# Mutating a nanobody against an AIG2-like gamma-glutamyl cyclotransferase

The target is an AIG2-like gamma-glutamyl cyclotransferase from Alphaproteobacteria.

Target sequence: MTSGSAGDKPERVWGFYYGGLINPKVMQQLGMAPAAQDVAMLPGYELQISPLMNLVRNDRQAAYGLLLLLTHDEIAHVYGQLKAKYYPYPVLARDREGRERAALCYLLPKLEPGQAEAQYVTNLLEPATALGFPGWYLDRIRSFLPR

Starting nanobody, numbered sequentially along the chain: EVQLVESGGGLVQPGGSLRLSCAASGRTSSLQIYAWFRQAPGQEREFVAGILRIEDFTLYADSVRGRFTNSRDNSKNTLYLQMNSLRAEDTAVYYCAASDDLGTNIRDPHSDSFYWGQGTLVTVSS

Predicted starting complex, target first:
């Protein structure tokens, strides 16, 4: 923290995270300390990995992830370090109790054509399983493995 | 096994730039973590920069943030460290490291899960 941080408590923002941050080992490596978290579903979006994680609108689909309550500094650290420029979009996510929560979801406005790395896809399956994501969603993740 | 080979070290004046490369070979598809460490004479090896393979999240030691840029070229299995605004205190042997265990503390040079390169010397002389 620099001289500009004196005085006030950091404000926190709910975000819906559907990629690497669903893995607690990644959060640990990045030094992330969410003030709250919950497993959540985002209706109306469909997972894509080509080669980067993204969600695209699809009213017949849903995505699974984590709601994380993070500071602006933590969010800037995550997205400022990525090689692609993700942008925040407002979404309504649904927690395990069925409650809707307004959150920011970071998305790529354009997809580059490409294929997901097999190890990246495989590494999403362990945390997704541990979080209890449904079987059809795990199958969706597996569908991005190369033939 | 994984082999890592660093290159690009050399002598540079303060304020100058160097780009280090780390070529990975062998069973590289299982790697999850890539890092640069450095060791000055008589000092302990210290973390410089790192990349988590998942989404290429990058991390930096405070002493290099804003001056060094860490990147990875997946098609060439190569890790890069672009070092700008070099200072005398950046003089060190720079080591490339990688791990196939995402649970490895990327900042800890003592983890037994790292594969290590041989090092490349960077000298910043005034």
């Amino acid at each position: 923290m620099t001289s500009g941080s004196a005085g006030d408590k950091p404000e926190r923002v709910w975000g819906f995270y559907y990629g690497g941050l669903i893995n607690p080992k990644v959060m640990q490596q990045l030094g992330m300390a969410p003030a709250a978290q919950d497993v959540a579903m985002l209706p109306g979006y469909e997972l894509q990995i080509s080669p980067l994680m993204n969600l695209v609108r699809n009213d017949r689909q849903a995505a699974y992830g984590l709601l994380l309550l993070l500071t602006h500094d933590e969010i800037a650290h995550v997205y400022g370090q990525l090689k692609a420029k993700y942008y925040p979009y407002p979404v309504l996510a649904r927690d395990r109790e069925g409650r809707e929560r307004a959150a920011l979801c970071y998305l790529l406005p354009k997809l580059e054509p490409g294929q997901a790395e097999a190890q990246y896809v495989t590494n999403l399956l362990e945390p997704a399983t541990a979080l209890g994501f449904p079987g059809w969603y795990l199958d969706r993740i597996r569908s991005f493995l190369p033939r | 096994e994984v082999q890592l080979v660093e290159s690009g070290g050399g002598l540079v004046q303060p304020g100058g730039s160097l780009r280090l490369s780390c070529a990975a070979s062998g069973r590289t598809s299982s790697l999850q973590i890539y890092a640069w460490f450095r060791q000055a004479p008589g000092q302990e090896r210290e973390f410089v920069a790192g990349i988590l393979r998942i989404e290429d999240f990058t991390l930096y030691a405070d002493s290099v943030r804003g001056r060094f840029t860490n990147s990875r070229d997946n098609s060439k299995n190569t890790l890069y460290l672009q070092m700008n605004s070099l200072r005398a205190e950046d003089t060190a042997v720079y080591y490339c490291a990688a791990s196939d265990d995402l649970g490895t503390n990327i900042r800890d040079p003592h983890s037994d899960s790292f594969y290590w390169g041989q090092g490349t010397l960077v000298t910043v002389s005034s």

Every structure and binding outcome here comes from computation, not from experiment.

## L52Q and L59A

The first candidate combines L52Q and L59A in CDR2 and is a much poorer predicted binder than the starting design. Both leucines originally rest against the target's helical Leu30, and binder Leu52 also meets target Gln29. The mutant has no reliable pose. Losing hydrophobic cover on that helix is a plausible cause, though the two effects cannot be separated.

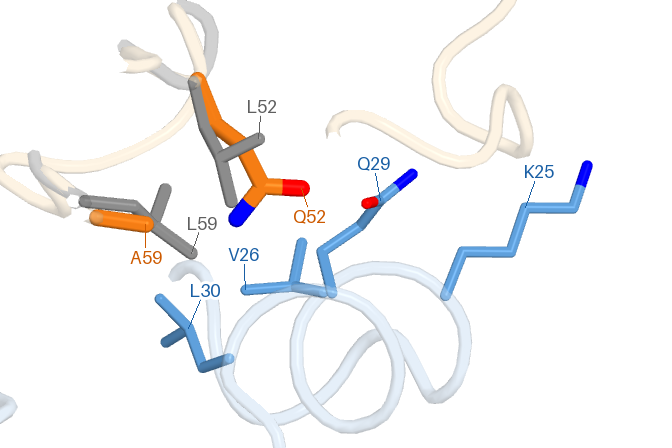
L52Q and L59A laid onto the earlier pose, with old side chains gray, new ones orange, and target Lys25, Val26, Gln29 and Leu30 blue. Throughout, dashed lines are the polar contacts of just the one model drawn; the discussion ignores those that don't recur across predictions.

## S99D and N105D

With S99D and N105D in CDR3, predicted binding is stronger, and both mutations enter the running best. Before and after, position 99 makes no lasting target contact and position 105 only grazes target Gln29. Elsewhere, binder Arg107 gains a hydrogen bond to the Gln29 backbone, while binder Asp56 stops packing against target Lys83. The benefit may be indirect, through how the loop sits.

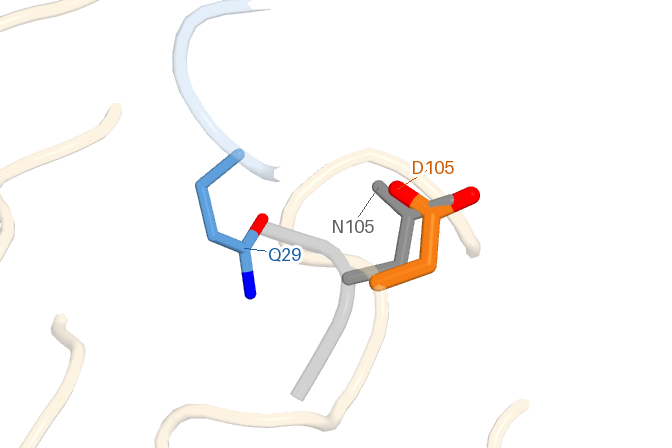
N105D beside target Gln29.

## L59Y and D101Y

Pairing L59Y in CDR2 with D101Y in CDR3 makes predicted binding far weaker, so neither stays. In the running best, Leu59 lies against target Leu30 and Asp101 brushes target Lys25. With the tyrosines, the nanobody cannot be placed with confidence. One or both rings may be too bulky, but there are no new contacts to check.

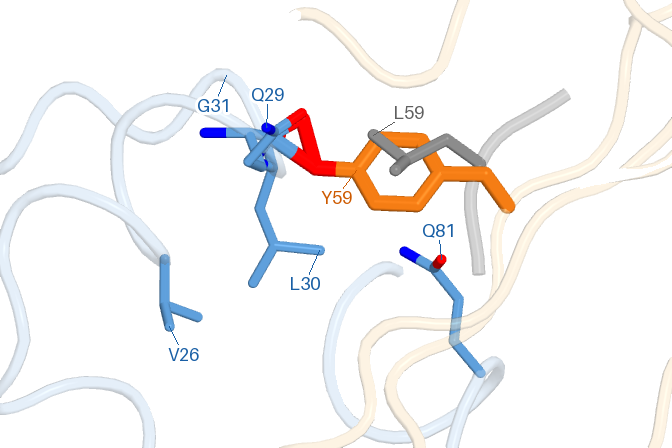
L59Y with target Val26, Gln29, Leu30, Gly31 and Gln81.

## L52R and I106N

L52R in CDR2 and I106N in CDR3 yield a much poorer predicted binder and are dropped. Binder Leu52 sits against target Val26, Gln29 and Leu30, while binder Ile106 leans on Gln29 and hydrogen-bonds to it through its own backbone. The mutant has no dependable pose, perhaps because burying charged or polar groups against this helix is costly.

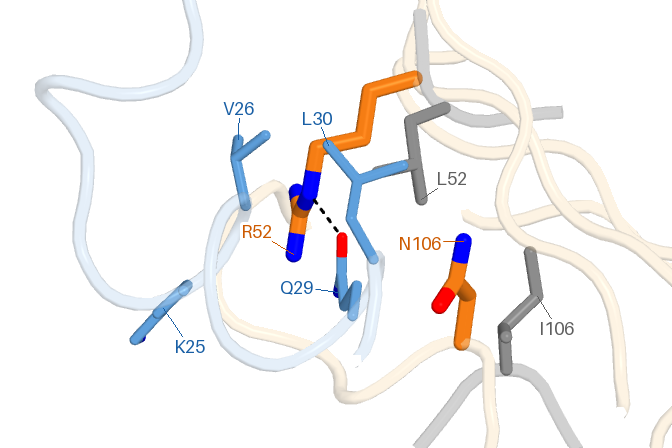
L52R and I106N near target Lys25, Val26, Gln29 and Leu30.

## L31F

L31F in CDR1 leaves predicted binding about the same, and the running best keeps its leucine. Neither side chain holds a steady contact with the target, so the larger ring appears to have nothing to engage.

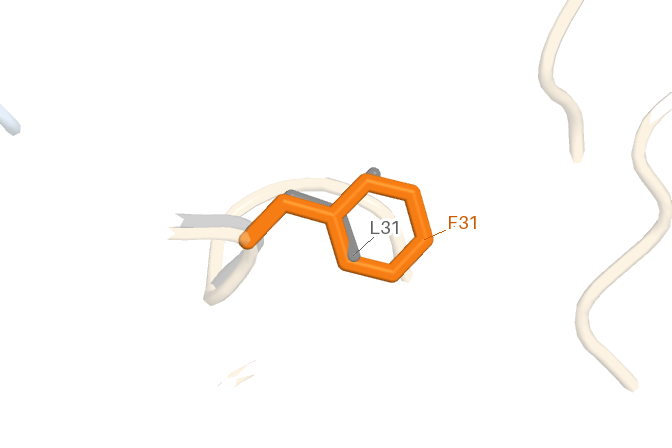
L31F, with no target residue near enough to draw.

## S29T and E55L

The candidate carrying S29T in CDR1 and E55L in CDR2 is a poorer predicted binder and is set aside. Position 29 skims target Gln119 either way. Binder Glu55 hydrogen-bonds to the target's Gly20 backbone and to Tyr120, against which it also rests. Leucine's side chain cannot form those bonds and only brushes target Leu82 and Tyr120, making E55L the likelier cause.

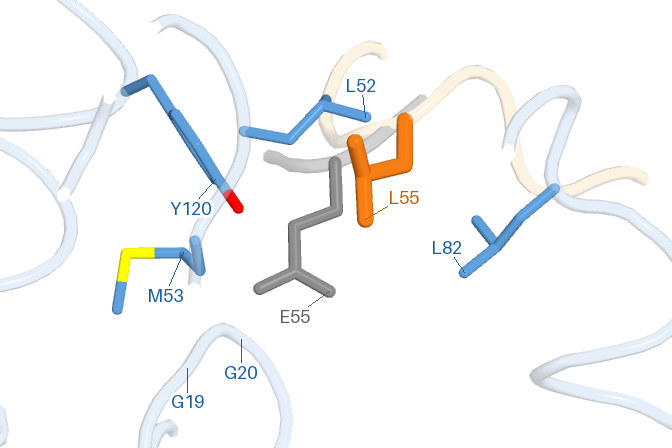
E55L among target residues including Gly19, Gly20, Met53, Leu82 and Tyr120.

## R53L

R53L in CDR2 gives a better predicted binder and becomes the running best. Arg53 forms a salt bridge with target Glu117 and contacts target Gln119, whereas Leu53 uses its backbone to hydrogen-bond to target Asn123.

Its neighbors change too: Ile54 gains contact with target Asn123, and Glu55 with target Met53. Binder Asp56 now lies near the like-charged target Glu117, and binder Thr58 loses its backbone hydrogen bond to target Gln81. The loop's new fit seems to outweigh these costs, including the lost salt bridge.

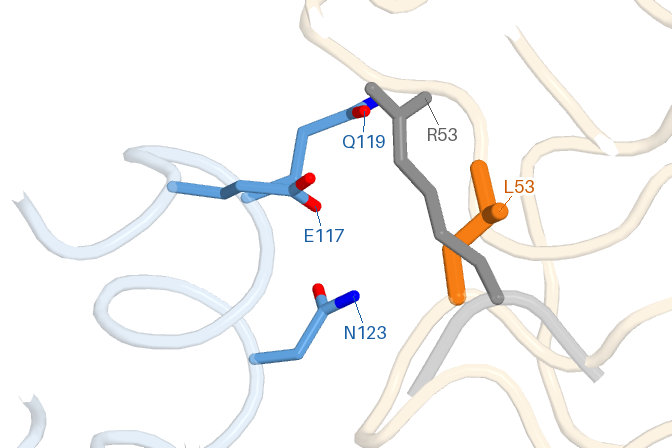
R53L with target Glu117, Gln119 and Asn123.

## T28I and G103D

Predicted binding is essentially unchanged by T28I in CDR1 plus G103D in CDR3, and neither is kept. Position 28 retains its backbone hydrogen bond to target Gln119. Where Gly103 only skims the target, Asp103 forms a salt bridge with Lys25. Losses elsewhere may offset this, including hydrogen bonds from binder Leu53 and Thr58 to target Asn123 and Gln81.

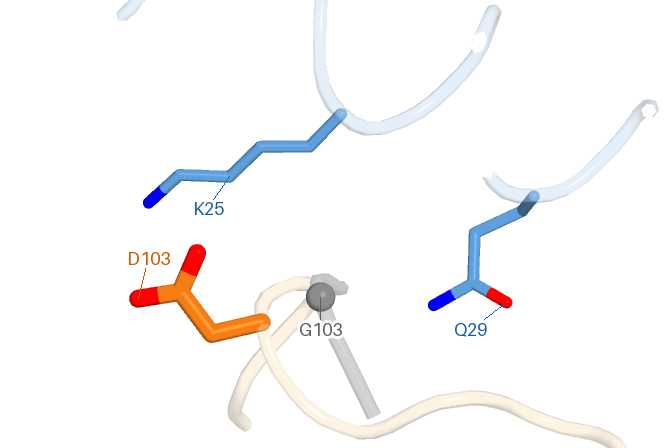
G103D beside target Lys25 and Gln29.

## I54N and G103E

Together, I54N in CDR2 and G103E in CDR3 make predicted binding much weaker, so the running best stands. Ile54 nestles against target Gly20 and Asn123, while the polar Asn54 makes only glancing contacts. Binder Leu53 and Glu55 also lose their hydrogen bonds to Asn123 and Gly20. Glu103 reaches target Lys25 without forming a salt bridge. A loosened CDR2 may explain the drop.

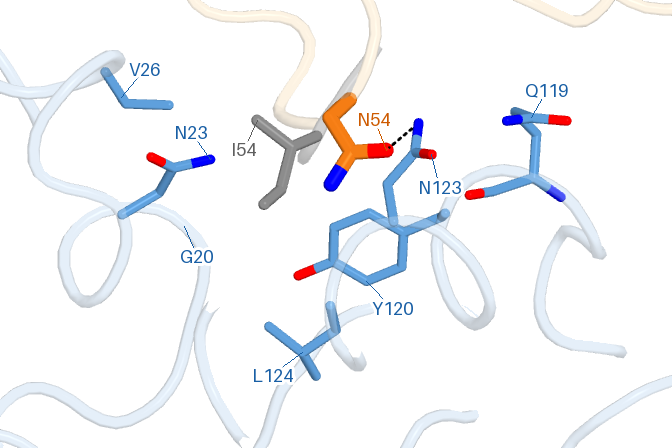
I54N amid target residues including Gly20, Gln119, Tyr120 and Asn123.

## I54N and L59F

Combining I54N with L59F, both in CDR2, produces a poorer predicted binder, which is discarded. This time Asn54 trades target Gly20 and Asn123 for Val26, while Phe59 keeps target Leu30 and adds Gln29. Binder Leu53 again loses its bond to Asn123. The repeated loss suggests isoleucine helps seat the loop, although neither candidate isolates I54N.

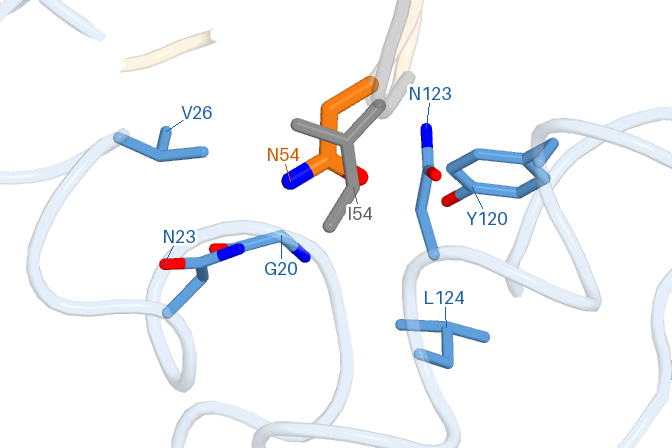
I54N with target residues including Gly20, Val26 and Asn123.

## D56N

Predicted binding is weaker with D56N alone, so CDR2 keeps its aspartate. Asp56 sits near the negative charge of target Glu117, and neutral asparagine should relieve that repulsion. Yet Asn56 finds no stable partner, and binder Leu53 loses its hydrogen bond to target Asn123. The aspartate may help position the loop despite its awkward neighbor.

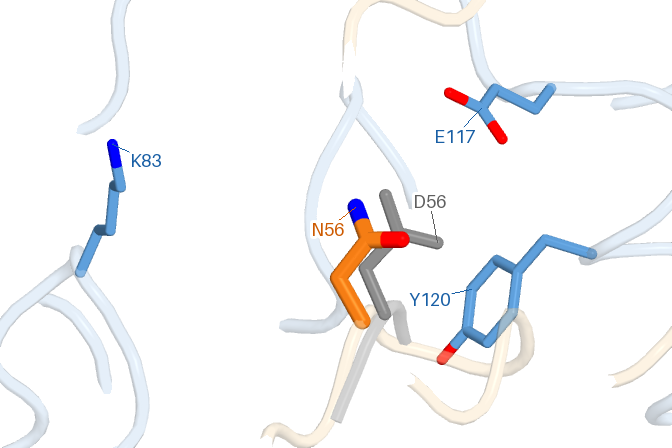
D56N near target Lys83, Glu117 and Tyr120.

## D101F and D105E

The CDR3 pair D101F and D105E makes a far poorer predicted binder and is not carried forward. In the running best, Asp101 now forms a salt bridge with target Lys25. Phe101 can lie against that lysine but cannot balance its charge, which plausibly explains the drop. Position 105 still just grazes target Gln29, and binder Thr58 loses a hydrogen bond to the target's Gln81 backbone.

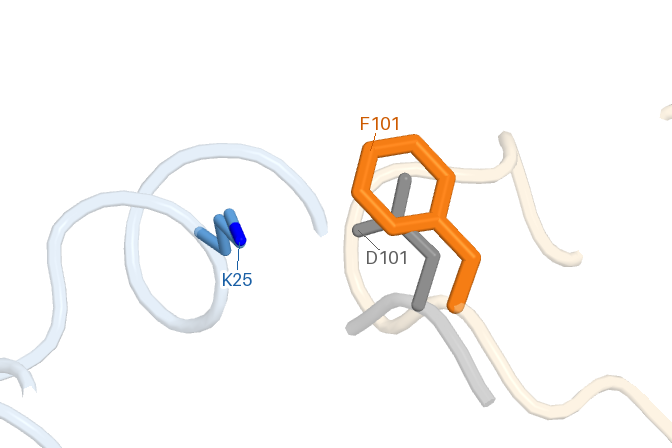
D101F beside target Lys25.

## L31F and D105E

When L31F in CDR1 accompanies D105E in CDR3, predicted binding is stronger, and both join the running best. Leu31's backbone hydrogen bond to target Gln119 gives way to a faint contact, and position 105 stays at the fringe of target Gln29. Binder Thr58 regains its backbone bond to target Gln81, while binder Leu102 loses contact with target Val26.

These contacts do not clearly explain the gain. Neither mutation can take sole credit, since L31F was tested alone only on an earlier design.

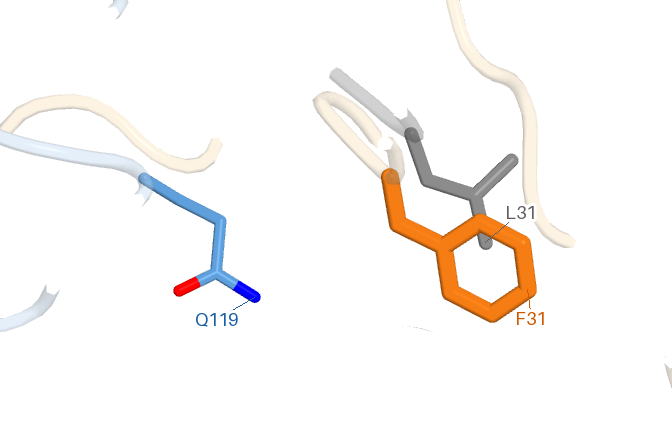
L31F beside target Gln119.

## D56T and G103P

A much poorer predicted binder results from D56T in CDR2 with G103P in CDR3, and both are dropped. In the current running best, Asp56 forms a salt bridge with target Lys83 and both hydrogen-bonds to and rests against target Tyr120. Neutral Thr56 loses all of this and merely brushes target Gln81.

Pro103 adds a backbone bond to target Gln29, but binder Gln32 and Leu53 lose their bonds to target Asn123. Losing the aspartate probably matters, though proline's rigidity could contribute.

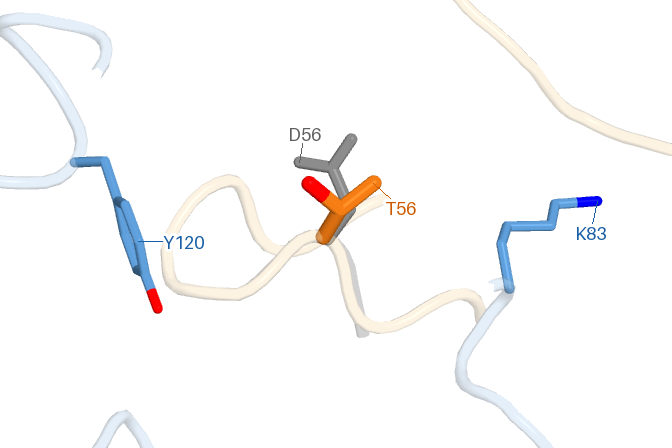
D56T with target Lys83 and Tyr120.

## E55D and D56T

E55D and D56T, adjacent in CDR2, leave predicted binding far weaker, and neither is adopted. Glu55 reaches target Gly19, Met53 and the Gly20 backbone. Asp55 has the same charge but is one carbon shorter and holds no steady contact, which suggests that reach matters. Thr56 again replaces the aspartate's bonds to target Lys83 and Tyr120 with faint contacts.

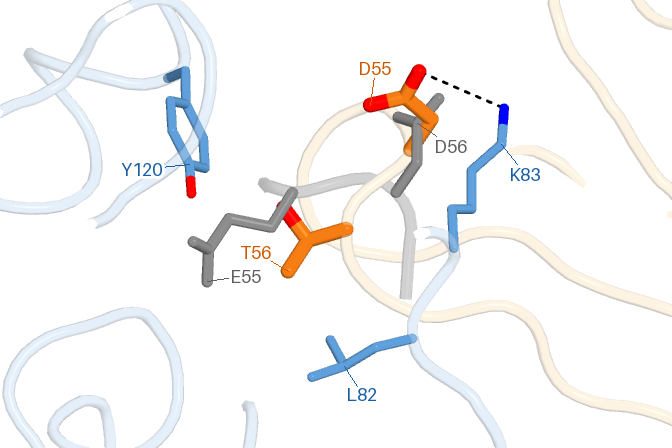
E55D and D56T, with the old binder laid onto the new pose, near target Leu82, Lys83 and Tyr120.

## The design with L31F, R53L, S99D and N105E

The overall best carries L31F, R53L, S99D and N105E, the last reached by way of aspartate. It is a far better predicted binder than the starting nanobody, and its interface is modelled with confidence.

Final sequence: EVQLVESGGGLVQPGGSLRLSCAASGRTSSFQIYAWFRQAPGQEREFVAGILLIEDFTLYADSVRGRFTNSRDNSKNTLYLQMNSLRAEDTAVYYCAADDDLGTEIRDPHSDSFYWGQGTLVTVSS

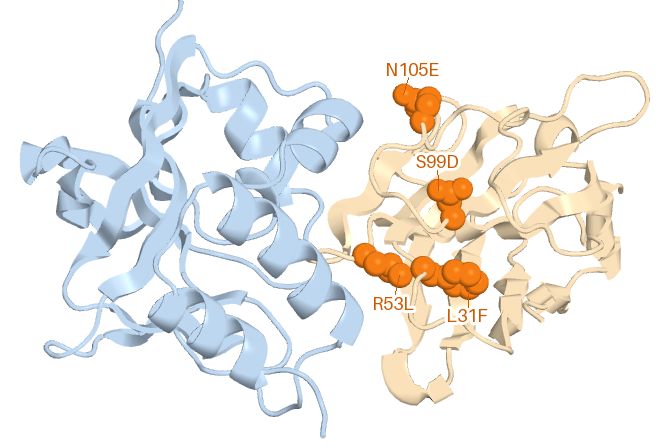
The whole final complex, with the target pale blue, the binder pale orange and side chains that differ from the start as orange spheres.

## What this target wants from a binder

The predictions favor a CDR2 with hydrophobic side chains at 52, 54, 57 and 59. Binder Leu52 and Leu59 cover target Gln29 and Leu30, and Ile54 meets target Gly20 and Asn123. Phe57, never mutated here, sits among target Gly20, Val26, Leu30, Val78 and Leu82. At 53, leucine is favored over arginine, with its backbone bonding to target Asn123.

They also favor well-placed acids on the binder: Glu55 reaching the target's Gly20 backbone, Asp56 engaging target Lys83 and Tyr120, and Asp101 pairing with target Lys25. Polar contacts complete the modelled interface. Binder Gln32 bonds to target Asn123, Thr58 to target Gln81, and framework Arg72 and Asn74 to target Glu117, while CDR3 positions 102, 104, 106 and 107 hydrogen-bond to target Gln29.

The predictions argue against polar replacements for binder Leu52 or Ile54, against shortening Glu55, and against removing the charge at 55, 56 or 101. Apart from the loss of charge at 56, these warnings rest on paired mutations and are less certain for any one position.